User: The target is a bacterial DUF4911 domain-containing protein.

Target sequence: MMIGERKKQFLVDRCGIGFFKAVLESYEDVAIFSVIDGDRGLIELIYPSAFEDDVRGIMADMANYGITFREVSDVQ

Starting minibinder: MSREERERALRRLERLATKMAEAAEDGDELLVDFLVYEFIKVARAVGDEELIARILRRRVRRYARRHGVSAEELRRILREAFERVLRALQ

Computed backbone of the complex, before any changes:
Amino acid sequence: MMIGERKKQFLVDRCGIGFFKAVLESYEDVAIFSVIDGDRGLIELIYPSAFEDDVRGIMADMANYGITFREVSDVQ
Amino acid sequence: MSREERERALRRLERLATKMAEAAEDGDELLVDFLVYEFIKVARAVGDEELIARILRRRVRRYARRHGVSAEELRRILREAFERVLRALQ
């Protein structure tokens, strides 16, 4: 089975969007970051499933620095 | 560590060093400290202290030259960040 791409949406505090973007630019080959709705703090990550642990690790590290994310399984 | 994993880690160190210099220039202390923490994690996995130090020095100097800012000031800001983060890790 082909390890495919993952596409996930997250809500993050608006001040955290720039932080997250800068962090992911440091890890250029891990994920693609898109701002879906900047006013709501809705962002999208697209990444190879092989990098799932990398993405989750980065997000856990960011949470330790006070930047939290809430995954959105569907848009409300 | 595999050869592929090591090469990826070294590329990440180079990018982190550049972003650390950028964050330091911007005065974004929280981002600087986070990037330094990430840099230390990756550096510990690689384990070649001499190479890692050269990467950091080279990228900070390159950033300073390209953006017309003081390499000495960036080094001071980053040294303080490393001290803060290393203390937090003990």
């Amino acid at each position: 089975m082909m390890i495919g791409e993952r596409k996930k949406q997250f809500l993050v505090d608006r001040c955290g969007i720039g932080f997250f973007k800068a962090v992911l630019e440091s890890y250029e080959d891990v994920a693609i970051f898109s701002v879906i709705d900047g006013d709501r703090g809705l962002i999208e990550l697209i990444y190879p499933s092989a990098f799932e642990d990398d993405v989750r690790g980065i997000m856990a590290d960011m949470a330790n620095y006070g930047i939290t994310f809430r995954e959105v399984s569907d848009v409300q | 560590m595999s050869r592929e994993e090591r090469e990826r880690a070294l590329r990440r160190l180079e990018r982190l060093a550049t972003k650390m210099a950028e964050a330091a220039e911007d005065g974004d202390e929280l981002l600087v400290d986070f990037l330094v923490y990430e840099f230390i994690k990756v550096a510990r996995a690689v384990g070649d202290e001499e190479l890692i130090a050269r990467i950091l020095r080279r990228r900070v100097r390159r950033y300073a030259r390209r953006h017309g800012v003081s390499a000495e000031e960036l080094r001071r800001i980053l040294r303080e960040a490393f001290e803060r983060v290393l203390r937090a890790l003990q």

Advisor: All structures and binding effects here are computational predictions, not experimental measurements.

User: The binder's R15, in helix 1, rests against the target's S26 and E28 and forms a salt bridge with E28. Would R15->Q disrupt binding?

Advisor: Yes, predicted binding is weaker, and the variant has no reliable bound structure. Neutral glutamine cannot pair its charge with E28, which probably explains the loss. R15 stays.

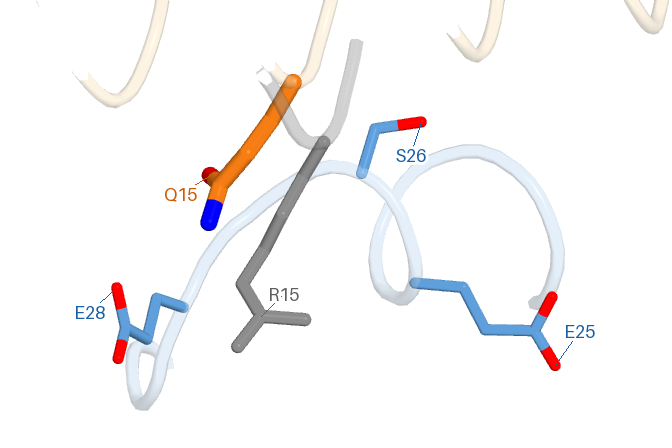
R15->Q near the target's E25, S26 and E28, with the old side chain gray, the new one orange and target residues blue. In every panel, a dashed line is a polar contact in that particular model; the description keeps to bonds found in a majority of the models.

User: The binder's E49, in helix 3, has no lasting contact with the target. Is binding better with E49->K?

Advisor: Yes, it is predicted to be better, and this becomes the working design. K49 makes no lasting contact either, but the binder's D33 gains a hydrogen bond and packing with the target's Y65, and its K41 now leans on D61. The effect seems indirect; added positive charge may suit this acidic target surface.

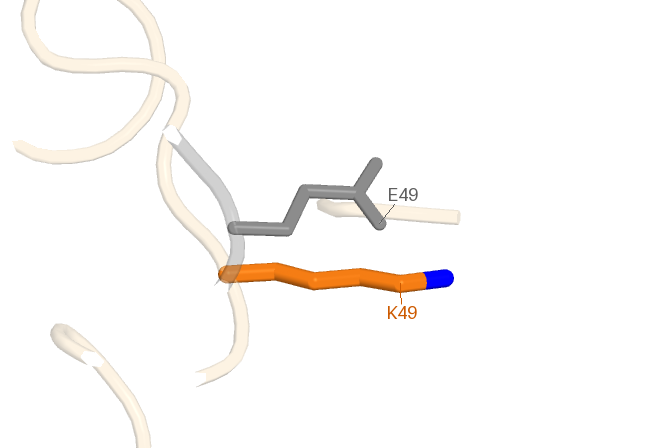
E49->K, with no target residue near enough to show.

User: In helix 2, the binder's Y37 lies against the target's D61 and Y65. Would ordering Y37->H give me a better binder?

Advisor: No, the prediction is for a roughly equivalent one, so Y37 stays. Histidine keeps the D61 contact but loses Y65, suggesting that this position need not reach Y65.

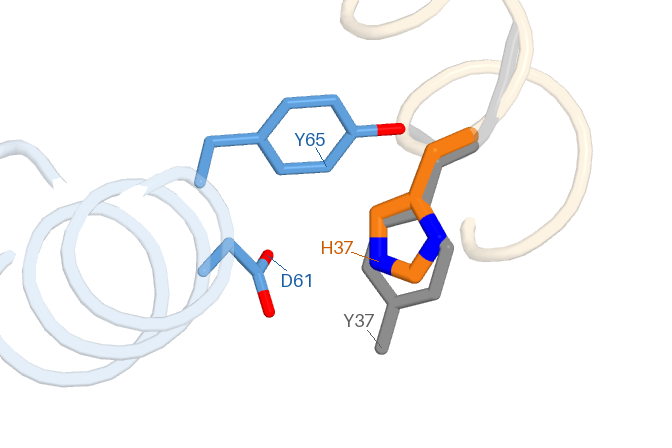
Y37->H beside the target's D61 and Y65.

User: The binder's K41, in helix 2, touches the target's D61 and forms a salt bridge with it. How would binding shift with K41->P?

Advisor: It would likely weaken greatly, and no dependable bound structure emerges. Proline removes the charge and tends to break helices, so either could be responsible. K41 stays.

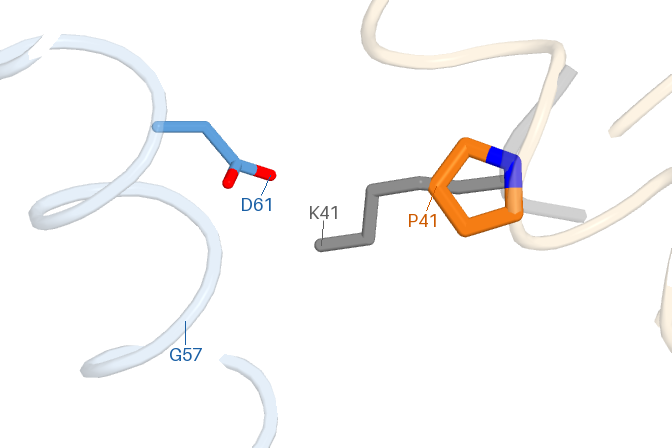
K41->P, overlaid on the working design's pose, near the target's G57 and D61.

User: The binder's L16, in helix 1, sits against the target's S26 and Y27. Would L16->Q disrupt binding?

Advisor: No, it enhances predicted binding and joins the working design. Q16 keeps only S26, and the binder's K19 gains contact there too, while the contacts that came with K49 disappear. A flexible polar side chain may suit the serine, though the contacts do not clearly explain the gain.

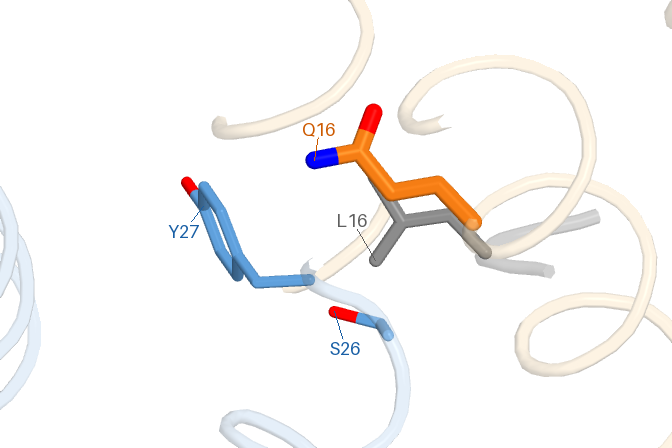
L16->Q beside the target's S26 and Y27.

User: The binder's L35, in helix 2, only grazes the target's S26. Is binding better with L35->Q?

Advisor: No, it is predicted to be far worse, so L35 stays. Glutamine brushes the target's A22, V23 and S26, and new hydrogen bonds elsewhere do not compensate. A polar amide may be poorly accommodated here, or leucine may support the binder's own fold.

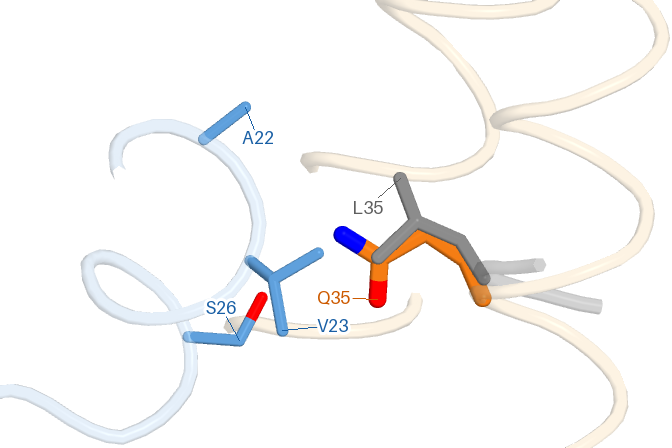
L35->Q near the target's A22, V23 and S26.

User: The binder's E38, in helix 2, hydrogen-bonds to the target's Y27 and lies against the like-charged D61. Would E38->K give me a better binder?

Advisor: No, a much worse one by prediction, so E38 stays. Lysine touches both residues and forms a salt bridge with D61, but the hydrogen bond to Y27 is gone. That bond may be worth more than relieving the charge repulsion.

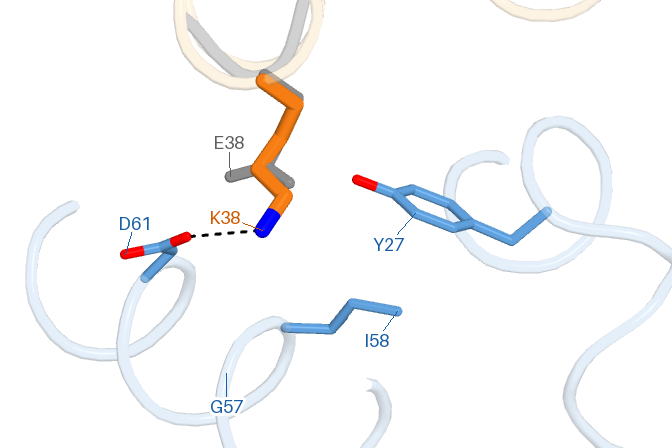
E38->K among the target's Y27, G57, I58 and D61.

User: The binder's K41 still has its salt bridge to the target's D61. How would binding shift with K41->H?

Advisor: It would likely weaken, so lysine stays. Histidine holds no lasting target contact, probably because it is shorter and mostly uncharged.

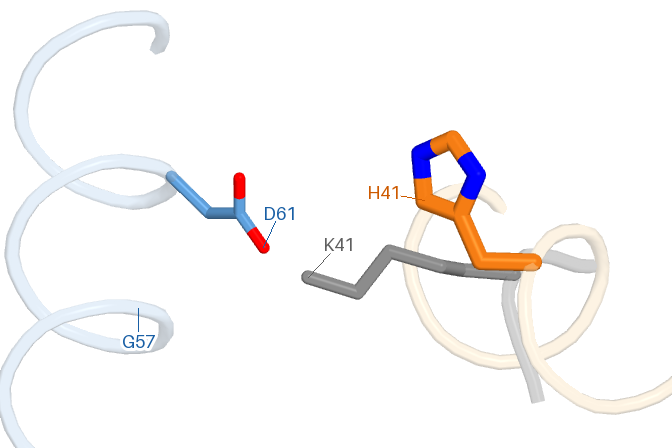
K41->H near the target's G57 and D61.

User: The binder's Q16 rests on the target's S26. Would Q16->Y disrupt binding?

Advisor: Yes, predicted binding drops sharply, and Q16 stays. Tyrosine reaches the target's V23 as well as S26, but the binder's R12 loses its salt bridge to D54, K19 leaves S26, and L31 leaves A22. The bulky ring probably pushes the surrounding interface out of place.

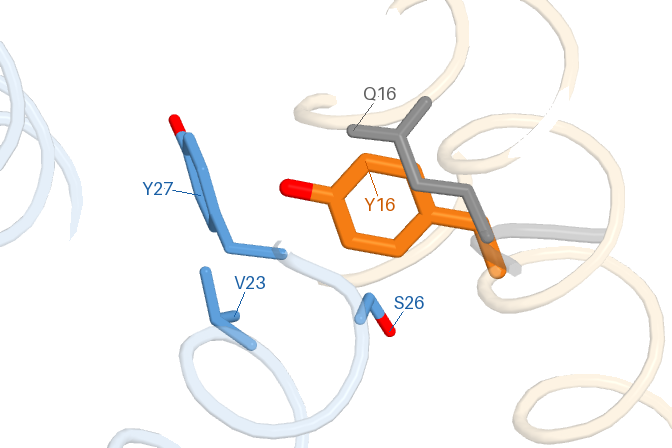
Q16->Y beside the target's V23, S26 and Y27.

User: Is binding better with K41->Q, at the binder lysine that pairs with the target's D61?

Advisor: No, it is predicted to be much worse, and K41 stays. Glutamine makes no lasting target contact. It suits helices well, so together with proline and histidine it points to a need for the long, positively charged side chain.

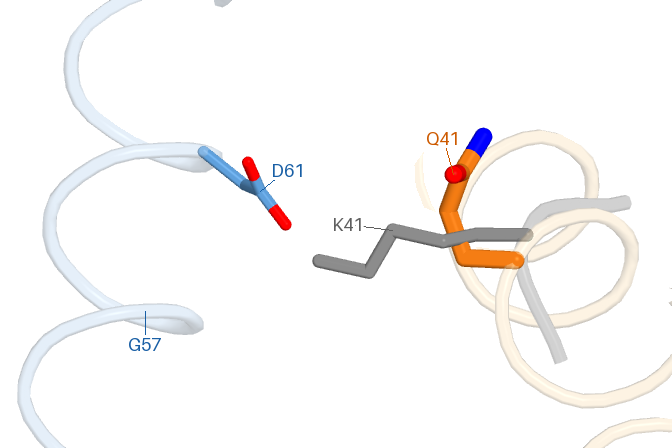
K41->Q near the target's G57 and D61.

User: The binder's L31, in helix 2, nestles against the target's F19 and A22. Would ordering L31->T give me a better binder?

Advisor: No, the prediction is a far worse binder with no reliable bound structure. Threonine is shorter and more polar, and probably covers this hydrophobic patch poorly. L31 stays.

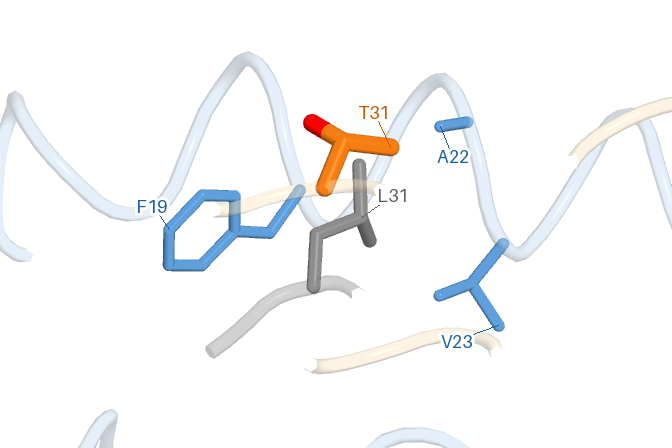
L31->T near the target's F19, A22 and V23.

User: How would binding shift with L31->D, at that same contact with the target's F19 and A22?

Advisor: It would likely weaken greatly, again without a dependable bound structure. Burying a short, charged side chain against nonpolar residues is probably costly. Leucine stays.

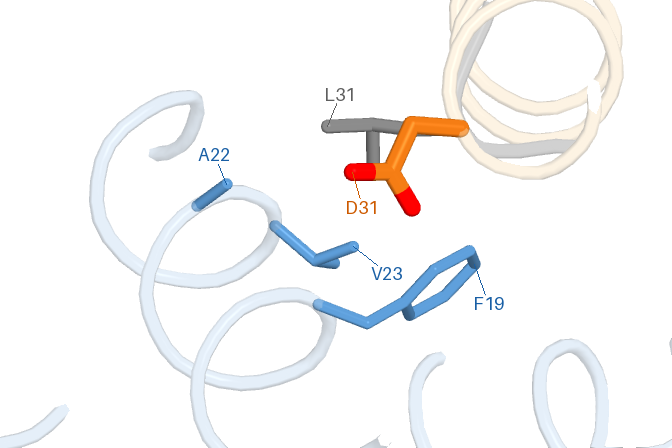
L31->D, overlaid on the working design's pose, near the target's F19, A22 and V23.

User: Would L31->V, also facing the target's F19 and A22, disrupt binding?

Advisor: Yes, severely in the prediction, and the binder's placement is again uncertain. Valine is nonpolar, so hydrophobicity alone seems insufficient; leucine's reach and helix preference probably matter too. L31 stays.

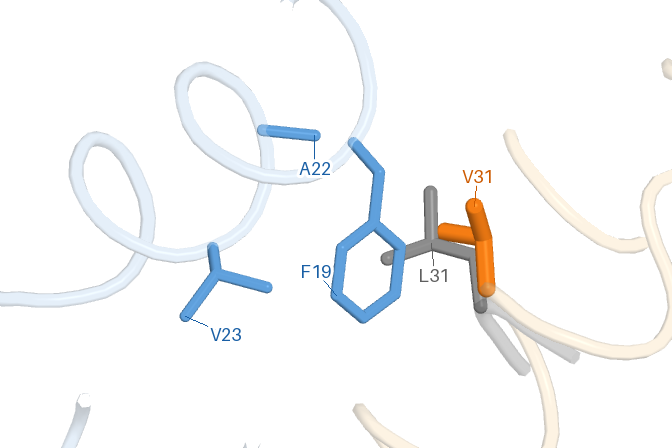
L31->V near the target's F19, A22 and V23.

User: In the working design, R8 of helix 1 just brushes the target's E28. Is binding better with R8->A?

Advisor: No, it is predicted to be far worse, so R8 stays. Alanine has no lasting target contact, and the binder's Q16 loses S26. Such light contacts hardly explain so large a drop, though arginine's charge may attract the acidic surface from a distance.

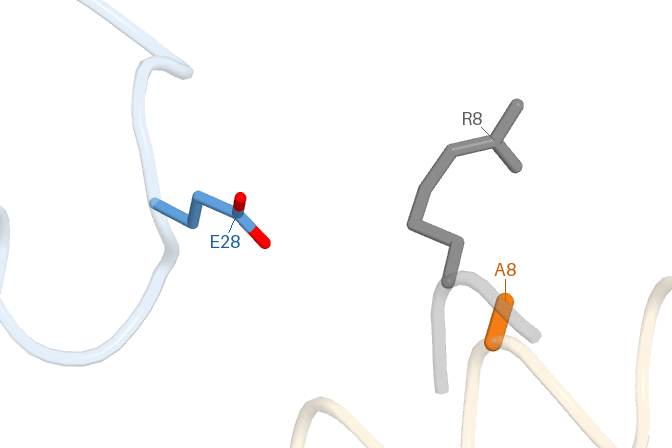
R8->A near the target's E28.

User: The binder's L30, in helix 2, lies against the target's F19. Would L30->A give me a better binder?

Advisor: No, a worse one is expected, and L30 stays. A30 makes a backbone hydrogen bond to the target's Y65 but loses F19, and the binder's Y37 leaves Y65. Alanine is probably too small to cover the F19 ring.

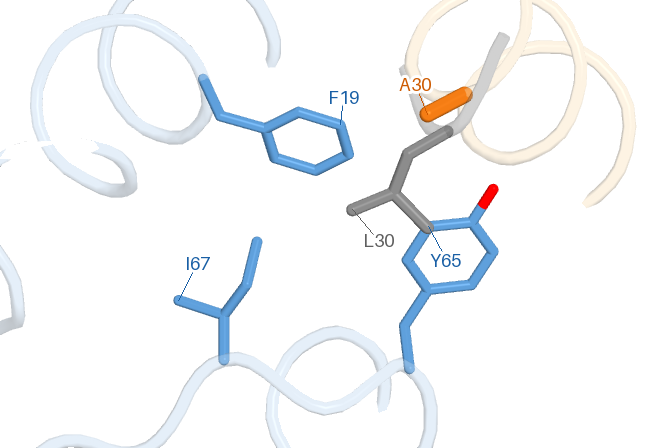
L30->A near the target's F19, Y65 and I67.

User: The binder's I52, in helix 3, has no lasting target contact. How would binding shift with I52->V?

Advisor: It would probably strengthen, and the edit joins the working design. V52 also stays off the target, but the binder's L30 and D33 now rest against Y65. The smaller side chain may let helix 2 settle differently, though the contacts do not establish this.

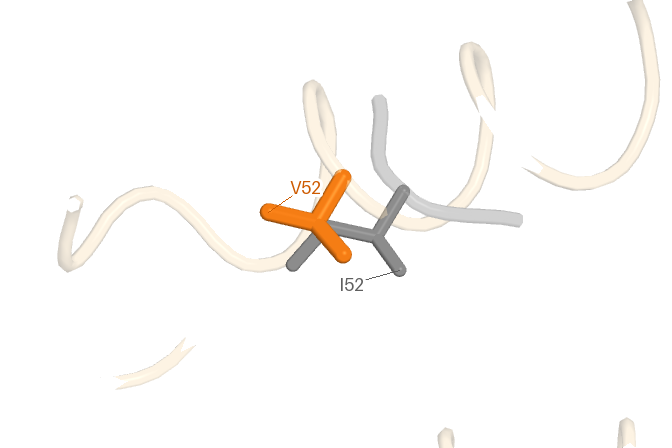
I52->V, with no target residue near enough to show.

User: Which design is best overall?

Advisor: The one carrying E49->K, L16->Q and I52->V. It is predicted to bind far better than the starting design, with a confidently modelled interface.

Final sequence: MSREERERALRRLERQATKMAEAAEDGDELLVDFLVYEFIKVARAVGDKELVARILRRRVRRYARRHGVSAEELRRILREAFERVLRALQ

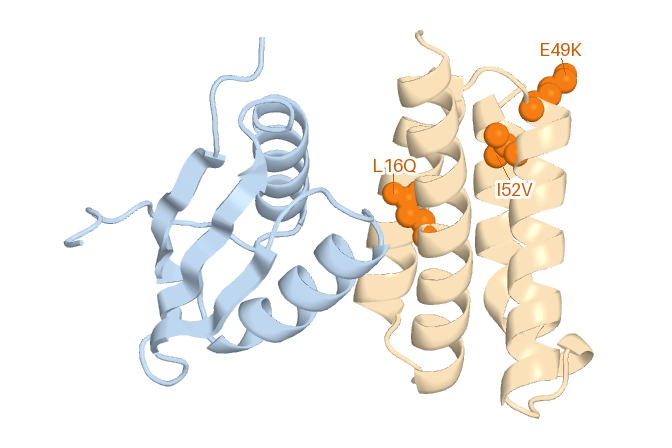
The final complex, with the target pale blue, the binder pale orange and side chains that differ from the start as orange spheres.

User: What does this target want from a binder?

Advisor: The predictions favor a hydrophobic center flanked by positive charges. Binder leucines at 30 and 31 cover the target's F19, with L31 also on A22. The binder's F34, never varied, spans F19, V23, D61, M62 and Y65. Around them, binder K41 pairs with target D61, R11 and R15 with E28, R12 with D54, and K19 with E25; of these, only 15 and 41 are tested, and both prefer their charge.

The predictions also favor keeping the binder's R8, L35 and E38, the last hydrogen-bonded to the target's Y27. Glutamine suits binder position 16, histidine is tolerated at 37, and K49 and V52 help from outside the interface. They argue against shortening 30 or 31, polar residues at 31 or 35, a bulky ring at 16, and trading the hydrogen bond at 38 for a salt bridge.